# Design review: a minibinder for a bacterial DUF5615 domain-containing protein

The surface covered by the binder lay mainly on two helical stretches of the target, a bacterial DUF5615 domain-containing protein, and extended to a strand and nearby loops. It combined a cluster of arginines with acidic, polar and hydrophobic side chains. Nothing was measured in the laboratory: all structures and all effects on binding were predicted by a model.

Target sequence: MKVLLDVGVSPRLRRPLREQLGVVAVESAELHNWGSLRDDELLAAAKRGGFTAFVTTDKRMAAEQPHAPVAIIAVDHGTRAGLVAGAAGIAEAIRSTRPGEHRLVPIARVRR

Starting binder, 76 residues: MTLEELEDLIREFIPDPEFREELLRMVREGGDDLDEVRRRLRAMPDSPDKFNGLKILWFWQDGEMSMEEFEKFVGQ

A model of the two together, with the target as the first chain:
């Protein structure tokens, strides 16, 4: 299992997500220079890179990619504190969502 | 990591002097949270220096990745 974080997802999510998922690679699209790719190009690059799940703040992408080659986990806020606090829910969504499926994970809005 | 350490990374991995000085200015003005700096940098035209700047900020904010691991990504 390999998890890709969209560029809008805080780097601070990586550690708590790995703690929840165990032996799992978690990488950001920022590290791959994928931040400017179109949605379909990004998802194809994720598949070629061996990623099985993609975490994003873009709820429209999740709805518009019904046959995506990776699972899409959409969070409704990308704040650092909210994502870190919600890491267990995000990890559960990653475990339960298959390629071609998507899941919305509610994230509490917190300051900073 | 300290702000001085972040500035040292920028000096090491951002070779263009105009881009380097602008990024240094942005991080000095950005306060404790670099999310605004990342947004401003992401809005700039694509360039190798922009991409490395974004990776430096990512590495700084992650806090867990080793320098050896980070060096595999910078300059790609």
């Amino acid at each position: 299992m390999k998890v890709l974080l969209d560029v809008g997802v805080s780097p601070r999510l990586r550690r708590p997500l790995r703690e929840q998922l165990g032996v799992v690679a978690v990488e950001s699209a920022e590290l791959h220079n994928w931040g400017s790719l179109r949605d379909d190009e990004l998802l194809a690059a994720a598949k070629r890179g061996g990623f099985t799940a993609f975490v994003t703040t873009d709820k429209r992408m999740a709805a518009e990619q019904p046959h995506a080659p990776v699972a899409i986990i959409a969070v409704d806020h990308g704040t650092r504190a909210g994502l870190v606090a919600g890491a267990a829910g995000i990890a559960e969504a990653i475990r339960s969502t298959r390629p071609g499926e998507h899941r919305l994970v509610p994230i509490a809005r917190v300051r900073r | 990591m300290t702000l001085e350490e972040l500035e040292d990374l920028i000096r090491e991995f951002i070779p263009d002097p105009e881009f380097r000085e602008e990024l240094l200015r942005m991080v000095r003005e950005g306060g404790d949270d670099l999310d605004e700096v990342r947004r401003r940098l992401r809005a700039m035209p694509d360039s190798p220096d922009k991409f490395n700047g974004l990776k430096i900020l990512w590495f700084w904010q992650d806090g867990e990745m080793s320098m050896e691991e980070f060096e595999k990504f910078v300059g790609q």

At the outset, the binder's fourth helix lay across this surface, with its Trp58 against the target's Pro11, Arg14, Ser28, Glu30 and Leu31. The third and fifth helices and two loops added contacts around it. Each step mutated the template, meaning the best binder so far, and was compared with it. Headings name binder residues.

## 1. Leu54 and Gln61

The first step put alanine in place of Leu54 and arginine in place of Gln61. These fourth-helix residues had rested against the target's Glu30 and Pro11, respectively. On this prediction, the pair would make binding much weaker.

The variant could not be placed reliably on the target. Alanine may have left a gap, and arginine brought positive charge toward an arginine-rich surface, but the two effects could not be separated.

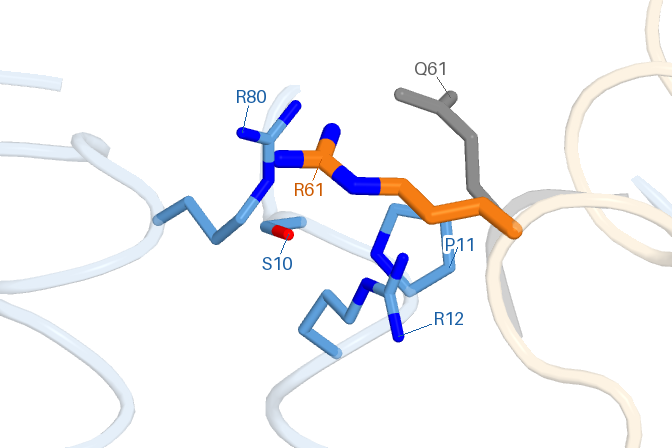
Arginine (orange) in place of Gln61 (gray), overlaid on the template's pose near target Ser10, Pro11, Arg12 and Arg80 (blue). The close-ups each come from a single predicted structure, whose polar contacts are dashed; some don't hold up in repeat predictions, and the text doesn't count them.

## 2. Leu54

Arginine in place of Leu54 put a long, charged side chain where leucine had touched the target's Glu30. The mutation was a large predicted loss for binding.

No dependable binding arrangement emerged. Although arginine can pair with glutamate, this position probably needed leucine's compact nonpolar shape more than an opposite charge.

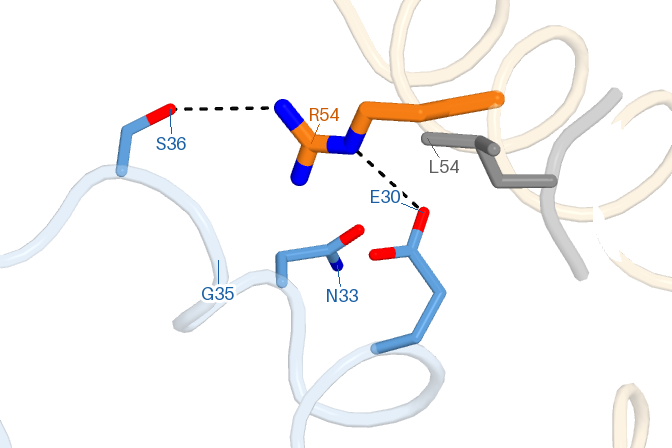
Arginine in place of Leu54, with target Glu30, Asn33, Gly35 and Ser36.

## 3. Arg38 and Arg42

The third helix received tyrosine in place of Arg38 and isoleucine in place of Arg42. Arg38 had only grazed the target's Val7 and Pro11, while Arg42 lay against Val7 and formed a salt bridge with Glu30. Predicted affinity declined steeply from that of the template.

The binder's position became uncertain. Neither replacement could offer the target's Glu30 a positive charge, a plausible cause, though the individual costs were unknown.

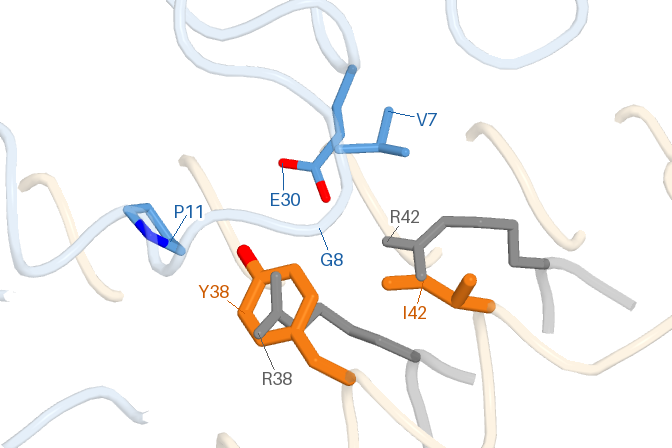
Tyrosine in place of Arg38 and isoleucine in place of Arg42, with target Val7, Gly8, Pro11 and Glu30.

## 4. Asp35 and Arg42

Glutamine in place of Asp35 accompanied isoleucine in place of Arg42. The original third-helix residues had formed salt bridges with the target's Arg80 and Glu30, respectively. With both mutations present, the binder fell far short of the template in predicted binding.

The model found no convincing placement. Isoleucine at 42 was common to this step and the previous one, casting suspicion on it, but here two charged partners had been removed together.

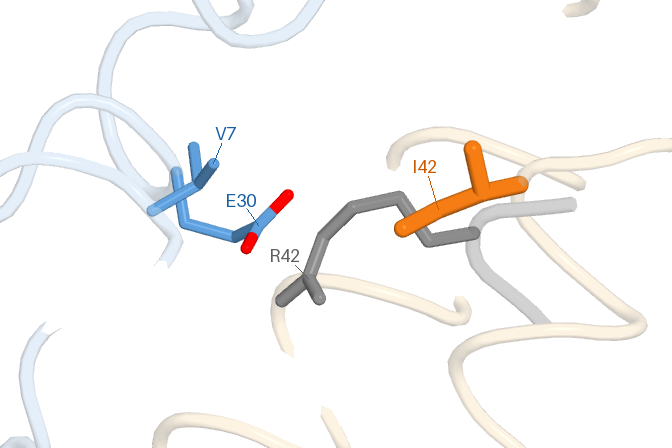
Isoleucine in place of Arg42, with target Val7 and Glu30.

## 5. Glu64

Aspartate in place of Glu64 shortened an acidic side chain in the loop after the fourth helix. The glutamate had paired with the target's Arg14 and Arg18 and leaned against Arg15. On this prediction, the mutation would make binding stronger, and the variant became the template.

Asp64 formed salt bridges with the target's Arg14 and Arg15 and still lay against the latter. Keeping the charge while removing one methylene may have seated the loop better against the arginines, with less flexibility to lose on binding.

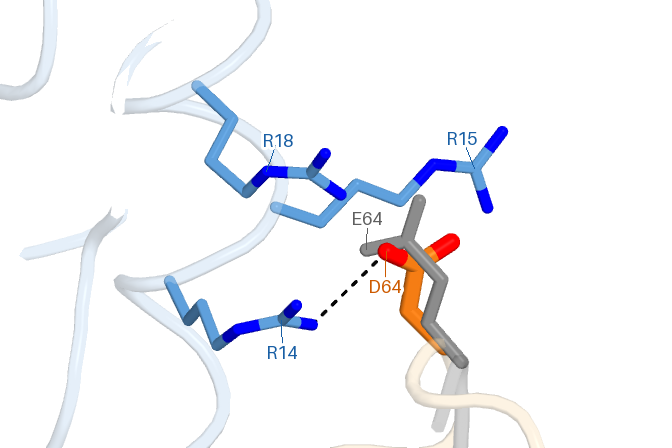
Aspartate in place of Glu64, with target Arg14, Arg15 and Arg18.

## 6. Asp64 and Glu69

This step combined glutamate in place of Asp64 with phenylalanine in place of Glu69, on the fifth helix. In the template, Asp64 paired with the target's Arg14 and Arg15, and Glu69 with Arg14. The combination was a heavy predicted loss for binding.

Glu64 returned to the target's Arg14 and Arg18, while Phe69 made no lasting contact. The binder's Arg38 also lost a hydrogen bond to the backbone of target Val7, and its Met65 came away from Arg14. Undoing the previous gain probably explained part of the decline, and removing an acidic partner of Arg14 may have deepened it.

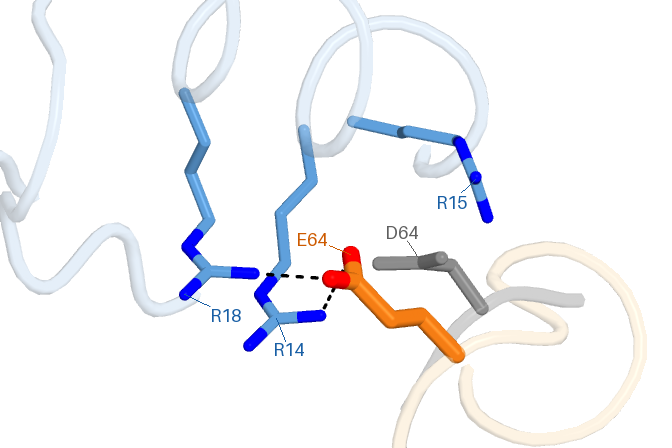
Glutamate in place of Asp64, with target Arg14, Arg15 and Arg18.

## 7. Phe51

Lysine in place of Phe51 removed a fourth-helix ring that had rested on the target's loop residue Asn33. Modelled affinity dropped far below the template's.

The variant had no well-defined position on the target. A flexible, charged chain was probably a poor substitute for the flat surface that the ring offered the asparagine.

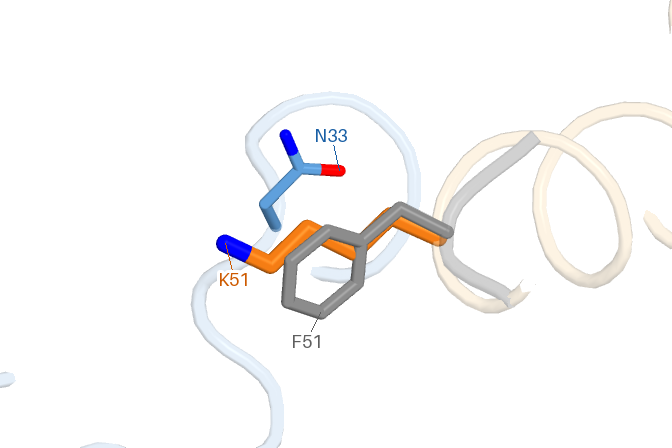
Lysine in place of Phe51, overlaid on the template's pose beside target Asn33.

## 8. Phe73

Tryptophan in place of Phe73 enlarged a fifth-helix aromatic residue that touched the target's Glu27 and Leu31. With this mutation, the binder was predicted to underperform the template by a wide margin.

Its docking could not be established. The larger double ring may have crowded the target or neighboring binder side chains.

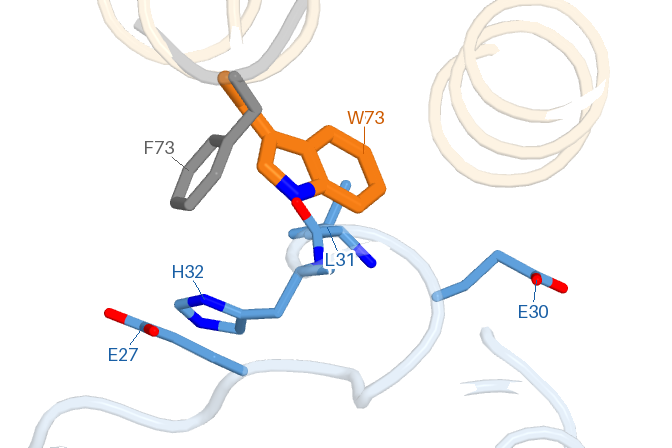
Tryptophan in place of Phe73, overlaid on the template's pose near target Glu27, Glu30, Leu31 and His32.

## 9. Leu6

Alanine in place of Leu6 trimmed a first-helix side chain that had no persistent contact with the target. On this prediction, the mutation would strengthen binding, so it joined Asp64 in the template.

Ala6 did not engage the target either, and contacts did not explain the gain. An adjustment within the binder's own fold was one possibility.

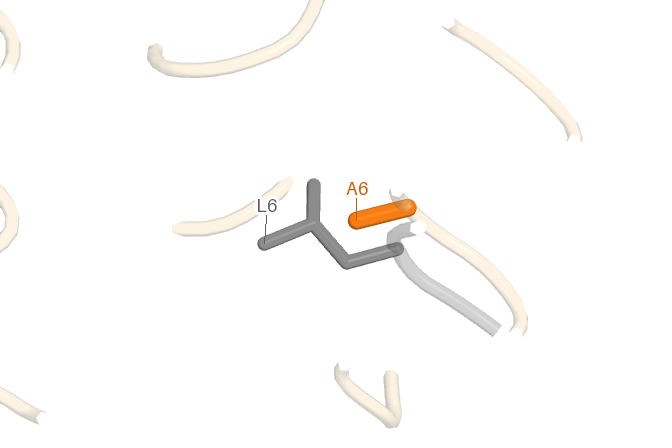
Alanine in place of Leu6, with no target residue near enough to draw.

## 10. Met44 and Val74

Two loop positions changed, with leucine in place of Met44 and isoleucine in place of Val74. Neither original residue had touched the target consistently. Together the mutations were a predicted gain for binding, and both were carried forward.

The new side chains also made no sustained target contact. These conservative hydrophobic exchanges may have improved internal packing, but neither could be credited individually.

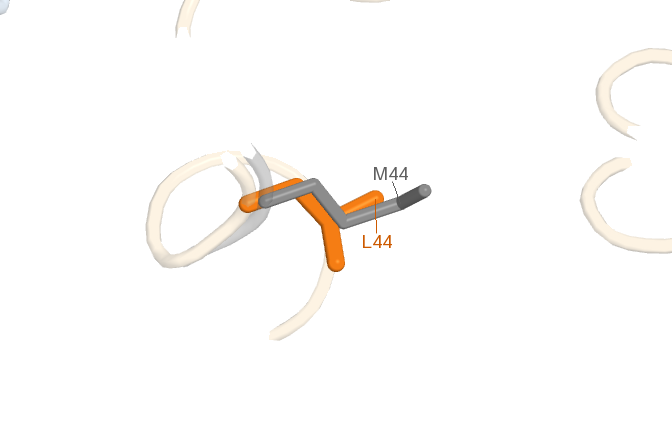
Leucine in place of Met44, with no target residue within drawing range.

## 11. Arg42 and Gln61

Lysine in place of Arg42 came with leucine in place of Gln61. Arg42 had contacted the target's Val7 and Glu30, and Gln61 its Pro11. Computed affinity showed a sharp decline from the template.

No trustworthy complex was obtained. Lysine kept the charge but lacked arginine's reach and its flat group of hydrogen-bond donors, while leucine removed a polar amide. Either difference could have been responsible.

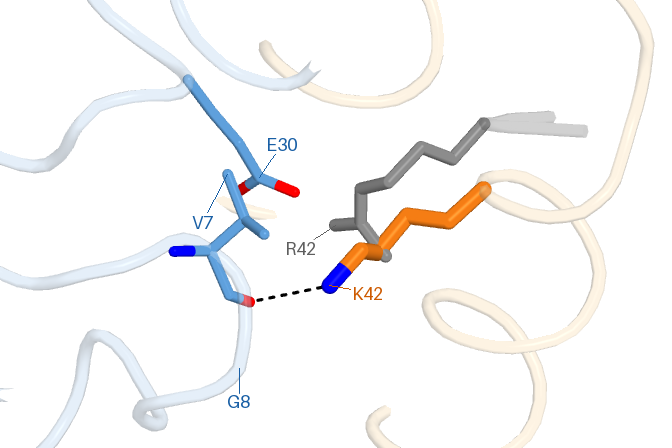
Lysine in place of Arg42, with target Val7, Gly8 and Glu30.

## 12. Arg38 and Asp46

This step put leucine in place of Arg38 and asparagine in place of the loop residue Asp46. By now Arg38 both hydrogen-bonded to the backbone of target Val7 and paired with Glu30, while Asp46 hydrogen-bonded to target Ser36. So mutated, the binder greatly underperformed the template in predicted binding.

Its placement was unresolved. Leucine could make neither of arginine's polar interactions, and asparagine is generally a weaker hydrogen-bond acceptor than aspartate, so both mutations may have contributed.

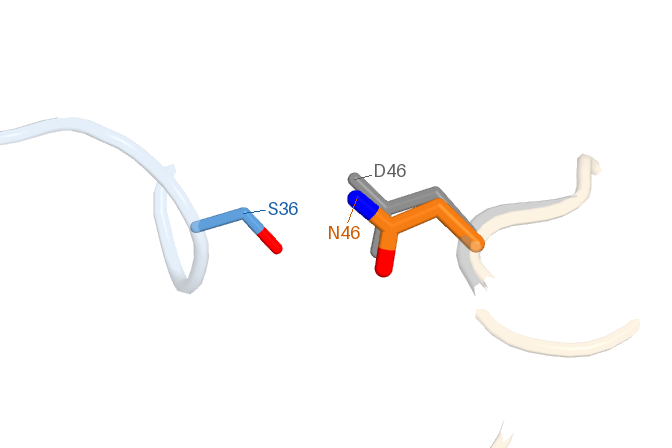
Asparagine in place of Asp46, overlaid on the template's pose beside target Ser36.

## 13. Phe51

Lysine in place of Phe51 was tried on the updated template, where the ring still met the target's Asn33. On this prediction, it would make binding far weaker.

As in step 7, the model could not settle on an arrangement. The intervening gains evidently did not compensate for exchanging the ring for a charged chain.

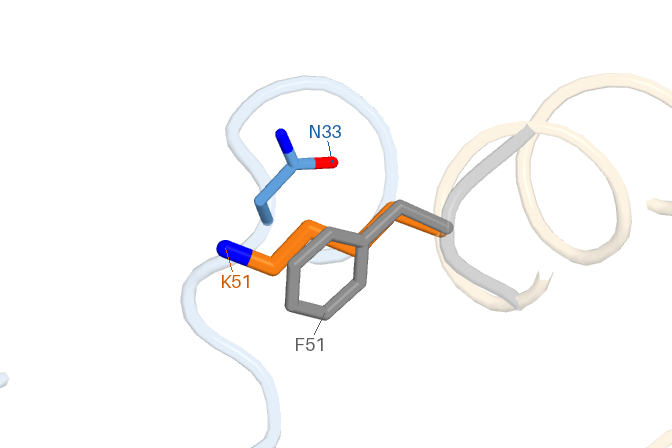
Lysine in place of Phe51, superimposed on the template's pose with target Asn33.

## 14. Leu54

Methionine in place of Leu54 offered an unbranched hydrophobic side chain of similar volume at the contact with target Glu30. It was a major predicted loss for binding.

The variant lacked a reliable docking geometry. Since a nonpolar replacement had fared poorly as well as a charged one, leucine's branched shape appeared to matter, and hydrophobicity alone seemed insufficient.

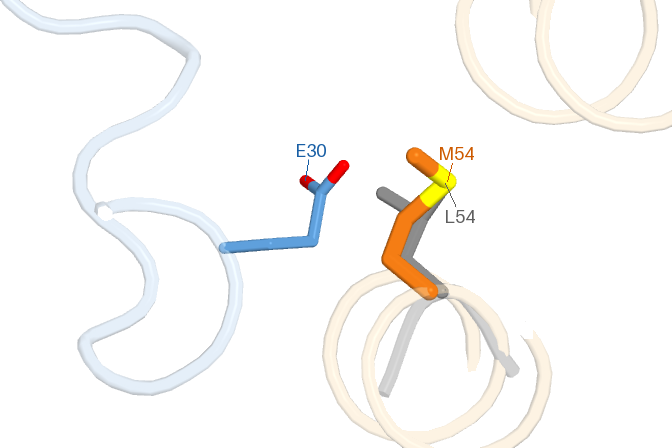
Methionine in place of Leu54, overlaid on the template's pose beside target Glu30.

## 15. Arg42

Leucine in place of Arg42 changed the residue that lay against the target's Val7 and formed a salt bridge with Glu30. Predicted affinity fell well below the template's.

Leu42 still touched Val7, but the salt bridge was gone. This single mutation suggested that nonpolar contact could not replace the pairing with Glu30. That reading also fitted both isoleucine variants, while the lysine variant left open whether another positive residue could serve.

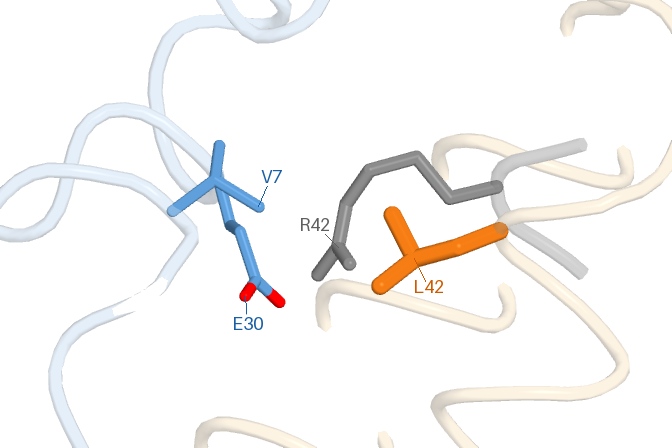
Leucine in place of Arg42, with target Val7 and Glu30.

## 16. Phe73

Valine in place of Phe73 shrank the side chain touching the target's Glu27 and Leu31. With this mutation, the binder roughly matched the template in predicted binding, and Phe73 was kept.

Val73 contacted only Leu31. Elsewhere, the binder's Arg38 gained contact with target Pro11, its Arg42 hydrogen-bonded to the backbone of Val7, and its Met65 shifted from Arg14 to Leu31. The salt bridge from binder Glu69 to target Arg14 disappeared. These changes may have balanced out, and the position seemed to tolerate a smaller hydrophobic residue better than a larger one.

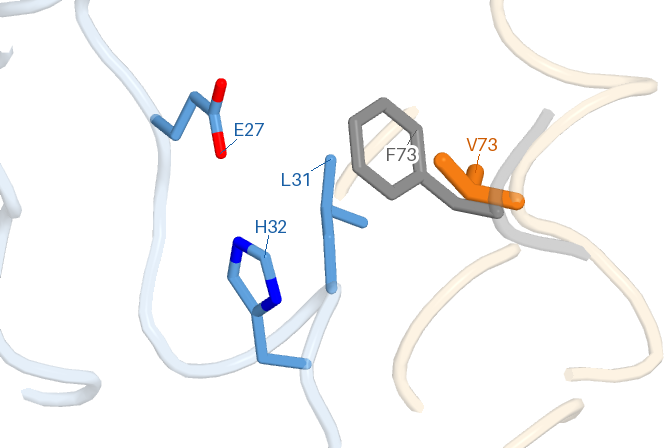
Valine in place of Phe73, with target Glu27, Leu31 and His32.

## 17. Gln61 and Asp64

Valine in place of Gln61 was combined with tyrosine in place of Asp64. Gln61 had touched the target's Pro11, and in this template Asp64 paired with Arg14 and Arg18 while resting against Arg15. On this prediction, the mutations would weaken binding severely.

The model gave no credible placement. Tyrosine removed a negative charge from beside the arginine cluster, and valine is poorly suited to helices, so either could have done harm.

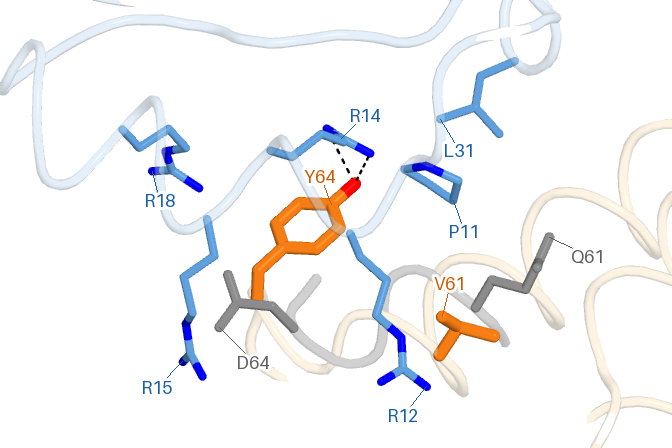
Valine in place of Gln61 and tyrosine in place of Asp64, with target Pro11, Arg12, Arg14, Arg15, Arg18 and Leu31.

## 18. Leu54

Tyrosine in place of Leu54 introduced a ring and a hydroxyl group at the contact with target Glu30. The mutation was a large loss for binding in the model.

The binder's orientation was left in doubt. Tyrosine was probably too bulky, consistent with a closely fitted site that had accepted none of the replacements for leucine.

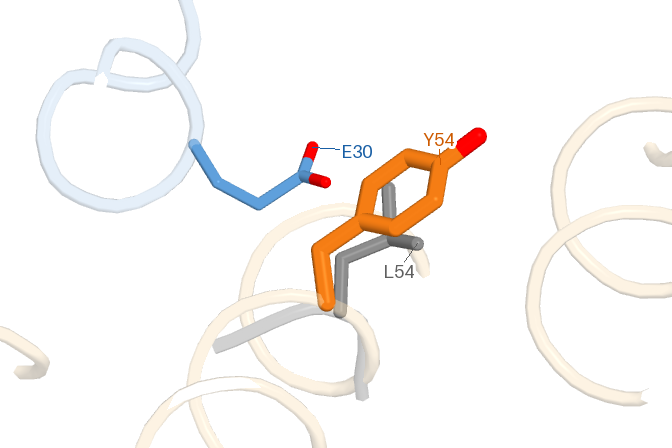
Tyrosine in place of Leu54, overlaid on the template's pose beside target Glu30.

## 19. Asp64

Alanine in place of Asp64 removed the carboxylate from the loop residue that met the target's Arg14, Arg15 and Arg18. Expected affinity declined drastically from the template's.

No clear binding mode remained. With no accompanying mutation, this step pointed to the acidic group itself, in keeping with the outcome for the tyrosine variant.

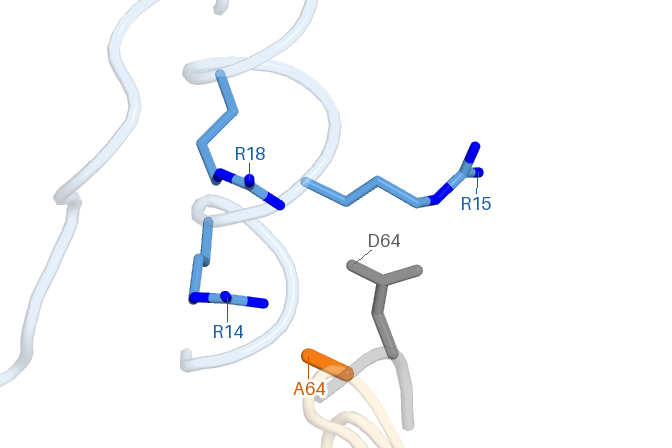
Alanine in place of Asp64, overlaid on the template's pose near target Arg14, Arg15 and Arg18.

## The resulting design

The best design was the template established in step 10. It carried alanine in place of Leu6, leucine in place of Met44, aspartate in place of Glu64 and isoleucine in place of Val74. Its predicted binding was far better than the starting binder's, and its interface was modelled with confidence.

Final sequence: MTLEEAEDLIREFIPDPEFREELLRMVREGGDDLDEVRRRLRALPDSPDKFNGLKILWFWQDGDMSMEEFEKFIGQ

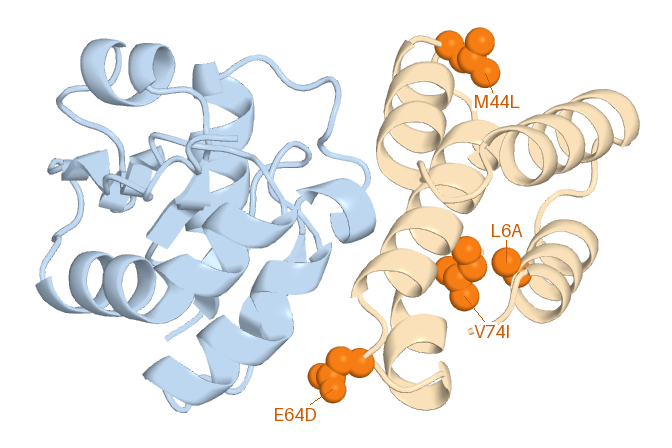
The whole final complex, with the target pale blue, the binder pale orange and the side chains that differ from the start as orange spheres.

## What this target wanted from a binder

The predictions favored acidic side chains facing the target's Arg14, Arg15 and Arg18. Binder position 64 did best with aspartate, while Asp62 and Glu69 also paired with target Arg14. The target's Glu30 called for the opposite charge, supplied by binder Arg38 and Arg42, which also engaged target Val7. The evidence was firmer for Arg42, since Arg38 was never mutated alone.

Between these charged regions, the predictions favored close shape matching along the binder's fourth helix, with leucine at 54 against target Glu30 and phenylalanine at 51 against target Asn33. Binder Trp58 made broad contact and hydrogen-bonded to target Ser28, and binder Lys55 met target Leu31 and Asn33, though neither was varied. Binder Gln61 and Asp46, facing target Pro11 and Ser36, were changed only in pairs, so their own requirements remained uncertain. At binder position 73, phenylalanine or valine served about equally against target Leu31.

The changes to avoid, on these predictions, were removing the charge at 42 or 64, reshaping Leu54, putting lysine at 51 and enlarging 73 to tryptophan. The modelled gains came from shortening one acidic side chain and from modest nonpolar substitutions outside the contact surface.